# Reading an antibody interface with a SnoaL-like protein

The target is a SnoaL-like domain-containing protein, or one domain of it: MSVIEAYNEAWDSGNVEALENIIHDDCVFNPHVGGITMSKSDILGFVMSGNTPTSEHNRILFENDEVGVAHSIVHFANDSDSEAVMSFMRFKDGQIISMETGATPLSDDYKLIGSDD

The starting binder is an antibody Fv: VH: EVQLLESGGGLVQPGGSLRLSCAASGFTFSKYRMSWVRQAPGKGLEWVSSINSVKGSAYYADSVKGRFTISRDNSKNTLYLQMNSLRAEDTAVYYCARLPYAGSEFNNYMDVWGQGTTVTVSS VL: QAVLTQPASLSASPGASASLTCTLRSGINVGYYLIYWYQQKPGSPPQYLLRYFSDDYKQQGSGVPSRFSGSKDASANAGILLISGLQSEDEADYYCMIYYNKALVFGGGTKLTVL

Predicted starting complex, target first:
């Protein structure tokens, strides 16, 4: 199972123990919402709140031992408009050490590659 | 200058209806989520309703579900609150508030507020 | 039991510090929630001050002085708004807020008096 696949599965199920093993202790996450940065402990705390987004149509666009690129549709717990999210990840020792995202809110005009939705 | 200006408040009897408006200026209205927050005399803040920017999905506090309807007209830069079956406990100043673009649990703060419009429900 | 509990009032001297608490209901862990803070002066609408999740995950509102800061007291299950170097203009009502159970939930507010 790739690091990206393991991350998506653990995130969607709220599996904090799995995320502890997938996320490097020095991880820095820069989400597409401006002006914030999240550490590993922030990510895990957020998951424990139960307010974590879920995802679908997960696609690995590229992955090797150093970097990964993924695309997914994200649904927010507060029922905000869902987003198409592009993620860039860097890996160290098989763990995610950085993540940055960019996103587009879904609208009637947005069409997913390979989706009938 | 970013501005929100509420109107449509007034005195109404229990069971009556009222429609509030909020005129927005100084920003691209269609890109922002919007909320109504109310404050009863001498009391704290209470969130009433929010509406999303892209799909226009609406959310309501339990105390107003089925009685209030939030809507927006992006061509007129205006937010609305239709209030039906009004009760004495709906008496409050109603504030229009802007939330940042892009819906996520990270962006639930209201960064710009109007001056409010007063609704009084009494017999 | 209220989701968020704030003391009704607090007094502090000019130049001192005030620590405003926002206590979450038993069973709601403060460590898992973004705490949002608002200031409201008499006759005016509220103004957004800041949000705090952790020292690595926080944001000051636009134009809000750095003497306003957020923190958490895990043992008290509370969010904290710290106001240092109190000025007379800081006399106001202060509200905390969280996103909980599909709703935006405000605390009851604290009236801060600067004496």
């Amino acid at each position: 199972m790739s690091v990206i696949e393991a991350y998506n599965e653990a995130w969607d199920s709220g599996n904090v123990e799995a995320l502890e093993n997938i996320i490097h202790d020095d991880c820095v996450f820069n989400p597409h919402v401006g002006g914030i940065t999240m550490s590993k402990s922030d990510i895990l705390g957020f998951v424990m709140s139960g307010n974590t987004p879920t995802s679908e149509h997960n696609r690995i666009l590229f992955e090797n031992d150093e970097v990964g690129v993924a695309h997914s549709i994200v649904h927010f717990a507060n029922d905000s408009d869902s987003e198409a999210v592009m993620s860039f990840m860097r890996f160290k020792d098989g763990q995610i050490i950085s993540m940055e995202t960019g996103a587009t809110p879904l609208s009637d005009d947005y069409k997913l590659i390979g989706s009938d939705d | 200058e970013v501005q929100l200006l509420e109107s449509g408040g007034g005195l109404v009897q229990p069971g009556g209806s009222l429609r509030l408006s909020c005129a927005a200026s100084g920003f691209t209205f269609s890109k922002y989520r919007m909320s109504w927050v109310r404050q009863a005399p001498g009391k704290g803040l209470e969130w009433v309703s929010s509406i999303n920017s892209v799909k226009g999905s609406a959310y309501y506090a339990d105390s107003v579900k089925g009685r209030f309807t939030i809507s927006r007209d992006n061509s007129k830069n205006t937010l609305y609150l239709q209030m039906n079956s009004l009760r004495a406990e709906d008496t409050a100043v109603y504030y229009c508030a802007r939330l940042p673009y892009a819906g996520s649990e990270f962006n639930n703060y209201m960064d710009v507020w109007g001056q409010g419009t007063t609704v009084t429900v009494s017999s | 039991q209220a989701v968020l509990t704030q003391p009704a009032s607090l007094s502090a001297s000019p130049g001192a510090s005030a620590s405003l608490t926002c206590t979450l209901r038993s069973g709601i862990n403060v460590g898992y929630y973004l705490i949002y803070w608002y200031q409201q002066k008499p006759g005016s609408p509220p103004q957004y001050l800041l949000r705090y999740f952790s020292d690595d995950y926080k944001q000051q509102g636009s134009g809000v002085p750095s003497r306003f800061s957020g923190s958490k007291d895990a043992s008290a299950n509370a969010g904290i708004l710290l106001i240092s170097g109190l000025q007379s203009e800081d006399e106001a009502d202060y509200y905390c807020m969280i996103y909980y159970n599909k709703a935006l939930v405000f605390g009851g507010g604290t009236k801060l008096t600067v004496l």

Binder residues carry H: or L: for the heavy or light chain, and target residues have no prefix. Numbering is sequential along each chain.

The site has two kinds of surface. A largely hydrophobic patch, including I36, M38 and the helix bearing D42 and F46, meets H:F106 and the light chain's CDR-L1 and CDR-L2 loops. A polar, acidic stretch from N78 to E83 faces the heavy-chain loops and CDR-L3.

All structures here are computed, and each effect reflects a model's assessment of the interface rather than a measurement. Each mutant is compared with the parent sequence, meaning the best design up to that point.

## CDR-L2 and CDR-H3

What happens when L:S54->G removes a small polar side chain from CDR-L2? Computed binding goes down, and serine stays. Its hydrogen bond to D42 may help position the loop, and glycine may add flexibility. The mutant cannot be placed reliably on the target, however, so its contacts cannot confirm either idea.

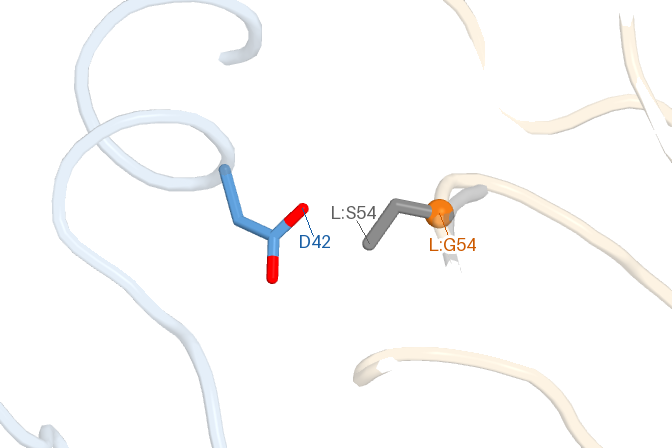
L:S54->G beside D42, with the old side chain in gray, the new residue in orange and the target in blue. Only one of the repeated predictions is pictured each time, with dashes for its possible hydrogen bonds; some don't hold up in repeat predictions, and the text doesn't count them.

Is there room in CDR-H3 for the long, charged side chain of H:A102->R? This mutant is predicted to bind more tightly and becomes the parent sequence. Alanine only grazes E83, whereas arginine forms a salt bridge with it and rests against V33. A positive charge plausibly suits this acidic surface, although such a bridge may repay little more than the cost of displacing water.

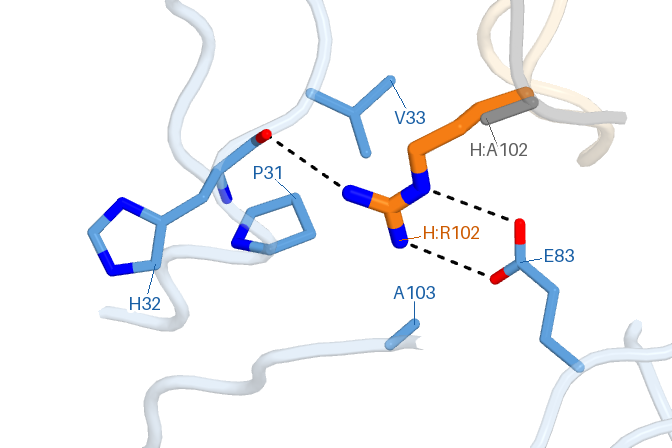
H:A102->R with target residues V33, E83 and A103.

How does the interface respond when L:Y57->F takes the hydroxyl off a CDR-L2 ring? The substitution is predicted to strengthen binding and is carried forward. Tyrosine lies against I36, M38, D42 and F46, while phenylalanine keeps only I36 and M38. A purely nonpolar ring may suit those hydrophobic neighbours better, even though it touches less of the target.

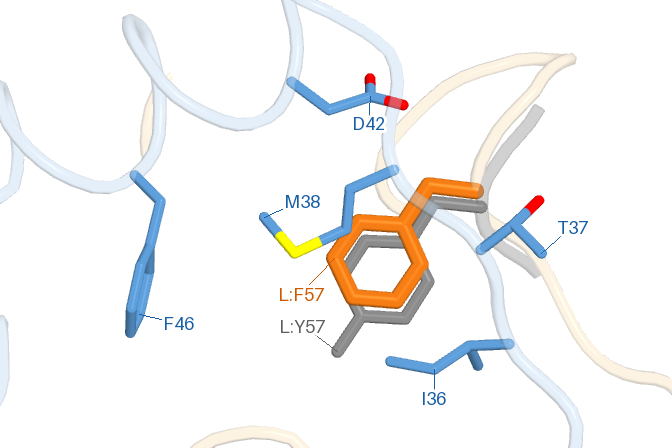
L:Y57->F among I36, M38, D42 and F46.

What comes of trading a nearby ring for a positive charge with L:F53->K? The mutant is expected to be a weaker binder and is set aside. Phenylalanine sits against D42 and G45 on the helix. Lysine makes a salt bridge with D42, hydrogen-bonds to its backbone and touches F46, while H:E105 gains contact with N51. These additions apparently do not make up for a flat ring covering the helix.

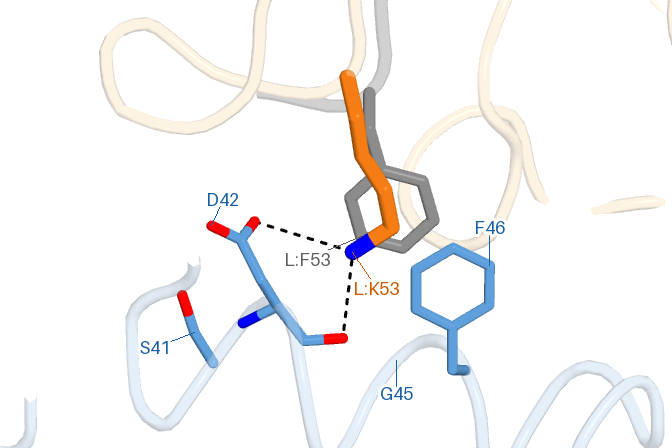
L:F53->K next to D42, G45 and F46.

Does removing a negative charge from the same loop, with L:D56->S, make a difference? Computed binding is about the same, so the parent sequence keeps aspartate. That aspartate lies close to the like charge of D42. Serine instead hydrogen-bonds to D42 and makes a backbone hydrogen bond with T37. The exchange looks favorable, and the contacts do not explain why it brings no gain.

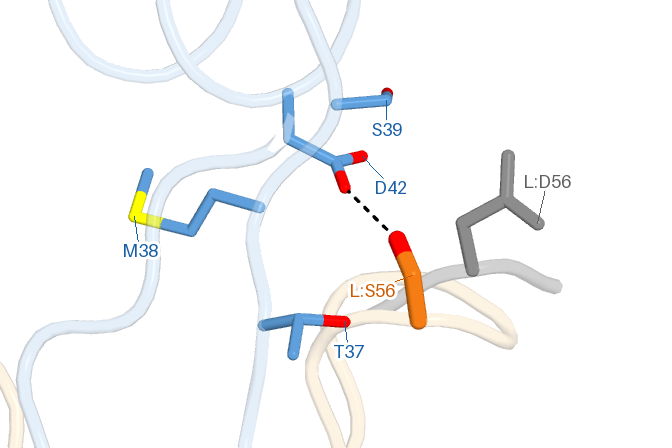
L:D56->S with T37, S39 and D42.

How does an aromatic ring fare in CDR-H3, in H:E105->F? It comes out behind in the prediction, and glutamate remains. Both side chains lie against F46 and P53, but in the mutant H:F106 loses contact with F46, and L:Y33 with S49. The rigid ring may be nudging other parts of the binder out of place.

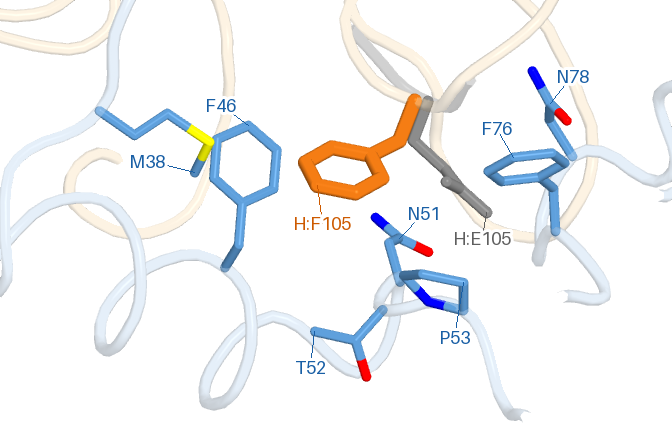
H:E105->F surrounded by F46, P53, F76 and N78.

## CDR-L1 and the third loop of each chain

Can leucine stand in for a CDR-L1 tyrosine, as in L:Y32->L? The substitution is predicted to weaken binding and is not kept. Tyrosine spans G45, M48 and S49, while leucine reaches only M48 and S49. Elsewhere, L:Y33 loses S49 and L:Y99 loses N51, although L:D56 gains S39. A broad ring probably fits better over the shallow surface that G45 leaves on the helix.

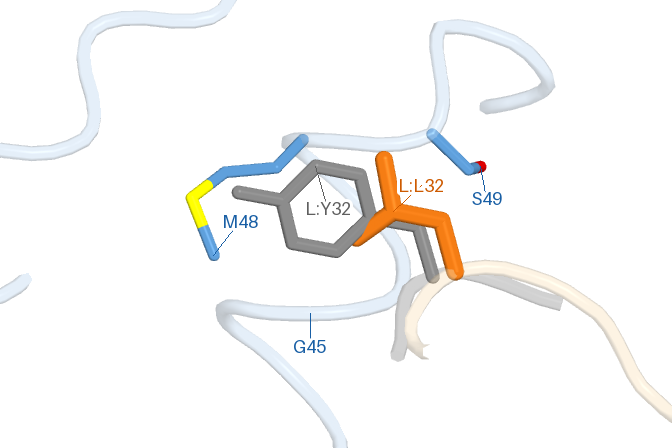
L:Y32->L beside G45, M48 and S49.

What if H:R102->A restores the original alanine, now that L:F57 is in place? Predicted binding hardly moves, and the parent sequence retains arginine. The E83 salt bridge and the V33 contact disappear, leaving alanine just brushing S80. The contacts do not explain why the earlier gain is not reversed, which suggests that arginine's advantage is marginal or depends on the surrounding sequence.

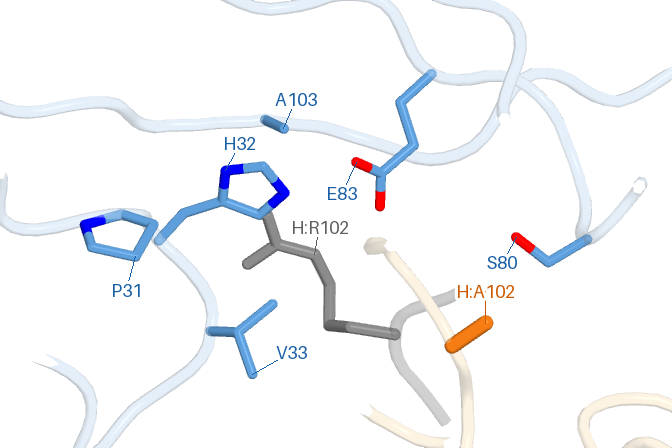
H:R102->A with V33, S80 and E83.

What does a positive charge in CDR-L3 do, introduced by L:L104->R? Computed binding goes up by a large margin, and this mutant becomes the parent sequence. Leucine has no consistent contact with the target, but arginine reaches D79 and forms a salt bridge. H:R33 also gains packing and a salt bridge with D79, plus a hydrogen bond to S80, while H:S104 loses contact with F76. The likely benefit is that both chains now hold the acidic loop with complementary charges.

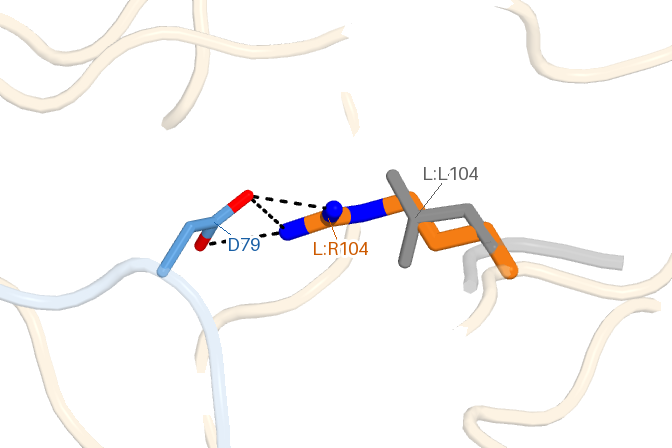
L:L104->R and target residue D79.

In this new background, how does the shorter, neutral side chain of H:R102->T compare? The two designs come out about level in the prediction, so arginine stays. Here it bridges to E83, hydrogen-bonds to the backbone of A103 and leans on P105, whereas threonine simply rests against V33. As with alanine, giving up the salt bridge seems to cost little.

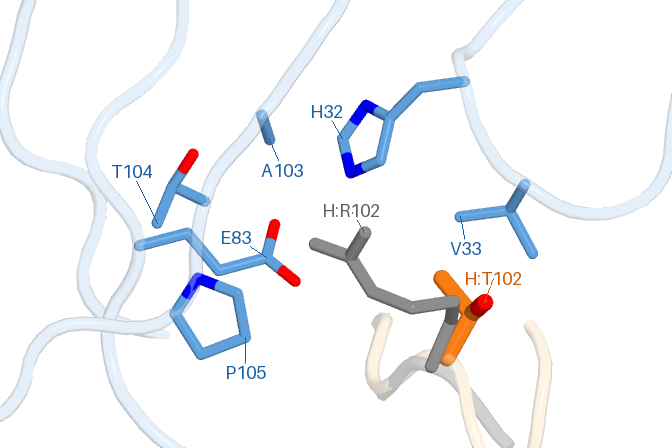
H:R102->T among target residues V33, E83, A103 and P105.

## The target helix and the CDR-H2 edge

Does the helix accept a side chain branched close to the backbone, with L:Y32->I? The mutant is predicted to bind more weakly, and tyrosine is retained. Isoleucine touches G45, M48 and S49 just as tyrosine does, and H:S104 regains F76. The contact partners alone do not account for the decline, but a branched chain may cover them less snugly than a ring.

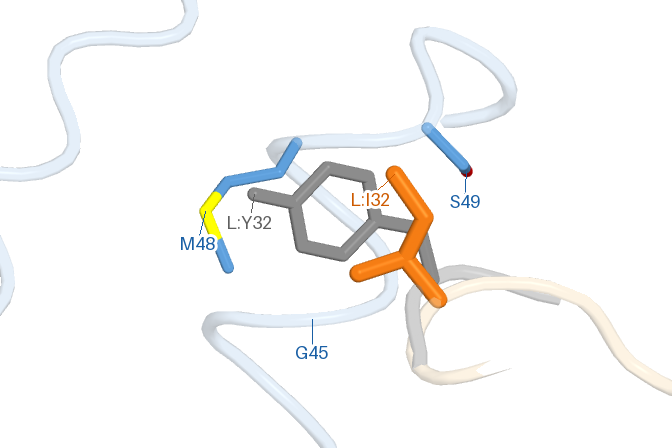
L:Y32->I facing G45, M48 and S49.

What about L:F53->I, which changes shape while staying hydrophobic? Computed binding falls, so phenylalanine stays. In this parent sequence the ring covers D42, G45 and F46, and isoleucine keeps only F46. Meanwhile H:S104 picks up F76, and L:Y99 gains a hydrogen bond to the backbone of A77. Taken with the lysine result, this suggests that the ring's shape matters, beyond its being nonpolar.

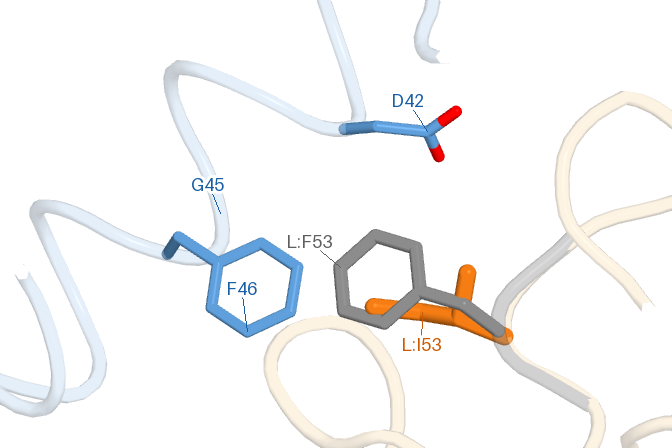
L:F53->I alongside D42, G45 and F46.

How does L:Y32->L fare with L:R104 now present? It is again expected to be a weaker binder and is dropped. This time leucine reaches G45 as well as M48 and S49, matching tyrosine's partners, so the loss of G45 cannot be the general explanation. L:Y33 again loses S49, L:Y99 loses its backbone hydrogen bond to N51, and H:S104 gains F76. All the replacements at this position are consistent with tyrosine fitting the helix better than an aliphatic side chain does.

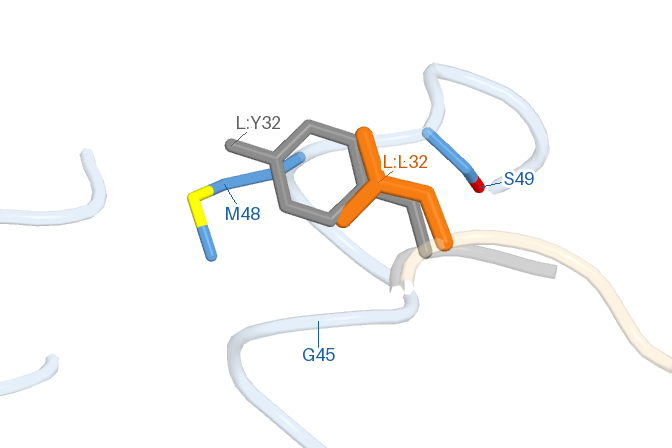
L:Y32->L shown with G45, M48 and S49.

What happens when H:V54->K puts a positive charge in CDR-H2, near the acidic loop? Predicted binding is essentially unchanged, and valine is kept. Valine nestles against D81 and S107 and makes a backbone hydrogen bond to D81. Lysine only skims D81 and L106 of the target, forming no salt bridge, while H:N52 gains a hydrogen bond to D81. The losses and the gain may roughly cancel.

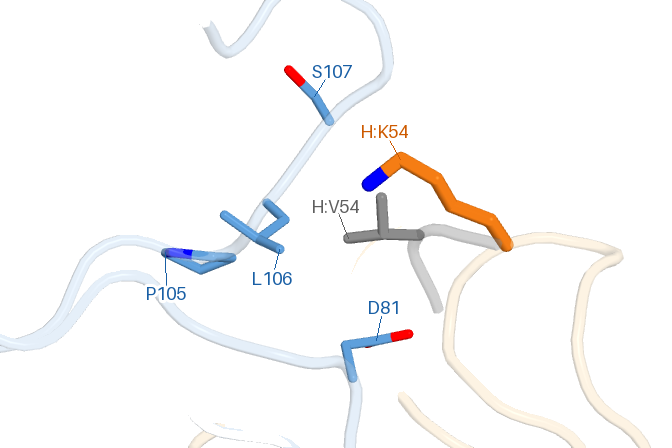
H:V54->K near target residues D81, L106 and S107.

## The whole interface

The best design of the series carries H:A102->R + L:Y57->F + L:L104->R and is predicted to bind far more tightly than the start, with a confidently modelled interface.

Its sequence is: VH: EVQLLESGGGLVQPGGSLRLSCAASGFTFSKYRMSWVRQAPGKGLEWVSSINSVKGSAYYADSVKGRFTISRDNSKNTLYLQMNSLRAEDTAVYYCARLPYRGSEFNNYMDVWGQGTTVTVSS VL: QAVLTQPASLSASPGASASLTCTLRSGINVGYYLIYWYQQKPGSPPQYLLRYFSDDFKQQGSGVPSRFSGSKDASANAGILLISGLQSEDEADYYCMIYYNKARVFGGGTKLTVL

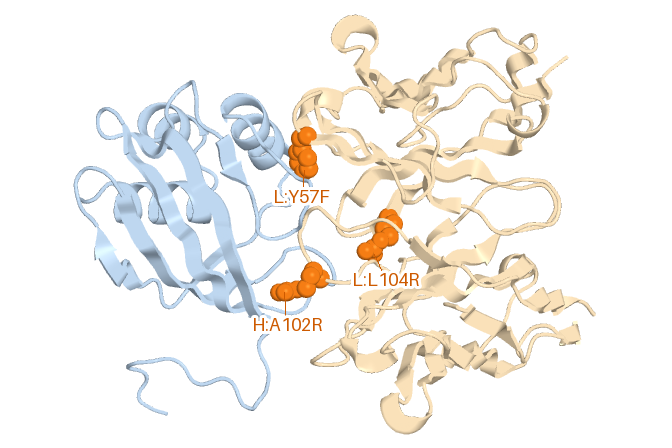
The final complex, with the target in pale blue, the binder in pale orange and the side chains that differ from the start as orange spheres.

At the acidic loop, the predictions favor positive charge that reaches D79. Arginine at L:104 gives the largest computed gain, joining H:R33 there, while CDR-H2 and CDR-H3 supply hydrogen bonds from N78 to D81. Other positive charges count for less: lysine at H:54 changes little, and arginine at H:102, despite its initial gain, can give way to alanine or threonine.

On the hydrophobic patch and helix, the predictions favor aromatic rings: L:Y32 over G45, M48 and S49, L:F53 over D42, G45 and F46, and phenylalanine rather than tyrosine at L:57 against I36 and M38. H:F106 also sits on this patch, though no mutant tests it.

The predictions argue against aliphatic or charged replacements at L:53, aliphatic ones at L:32, glycine in place of the hydrogen-bonding L:S54, and phenylalanine in place of H:E105.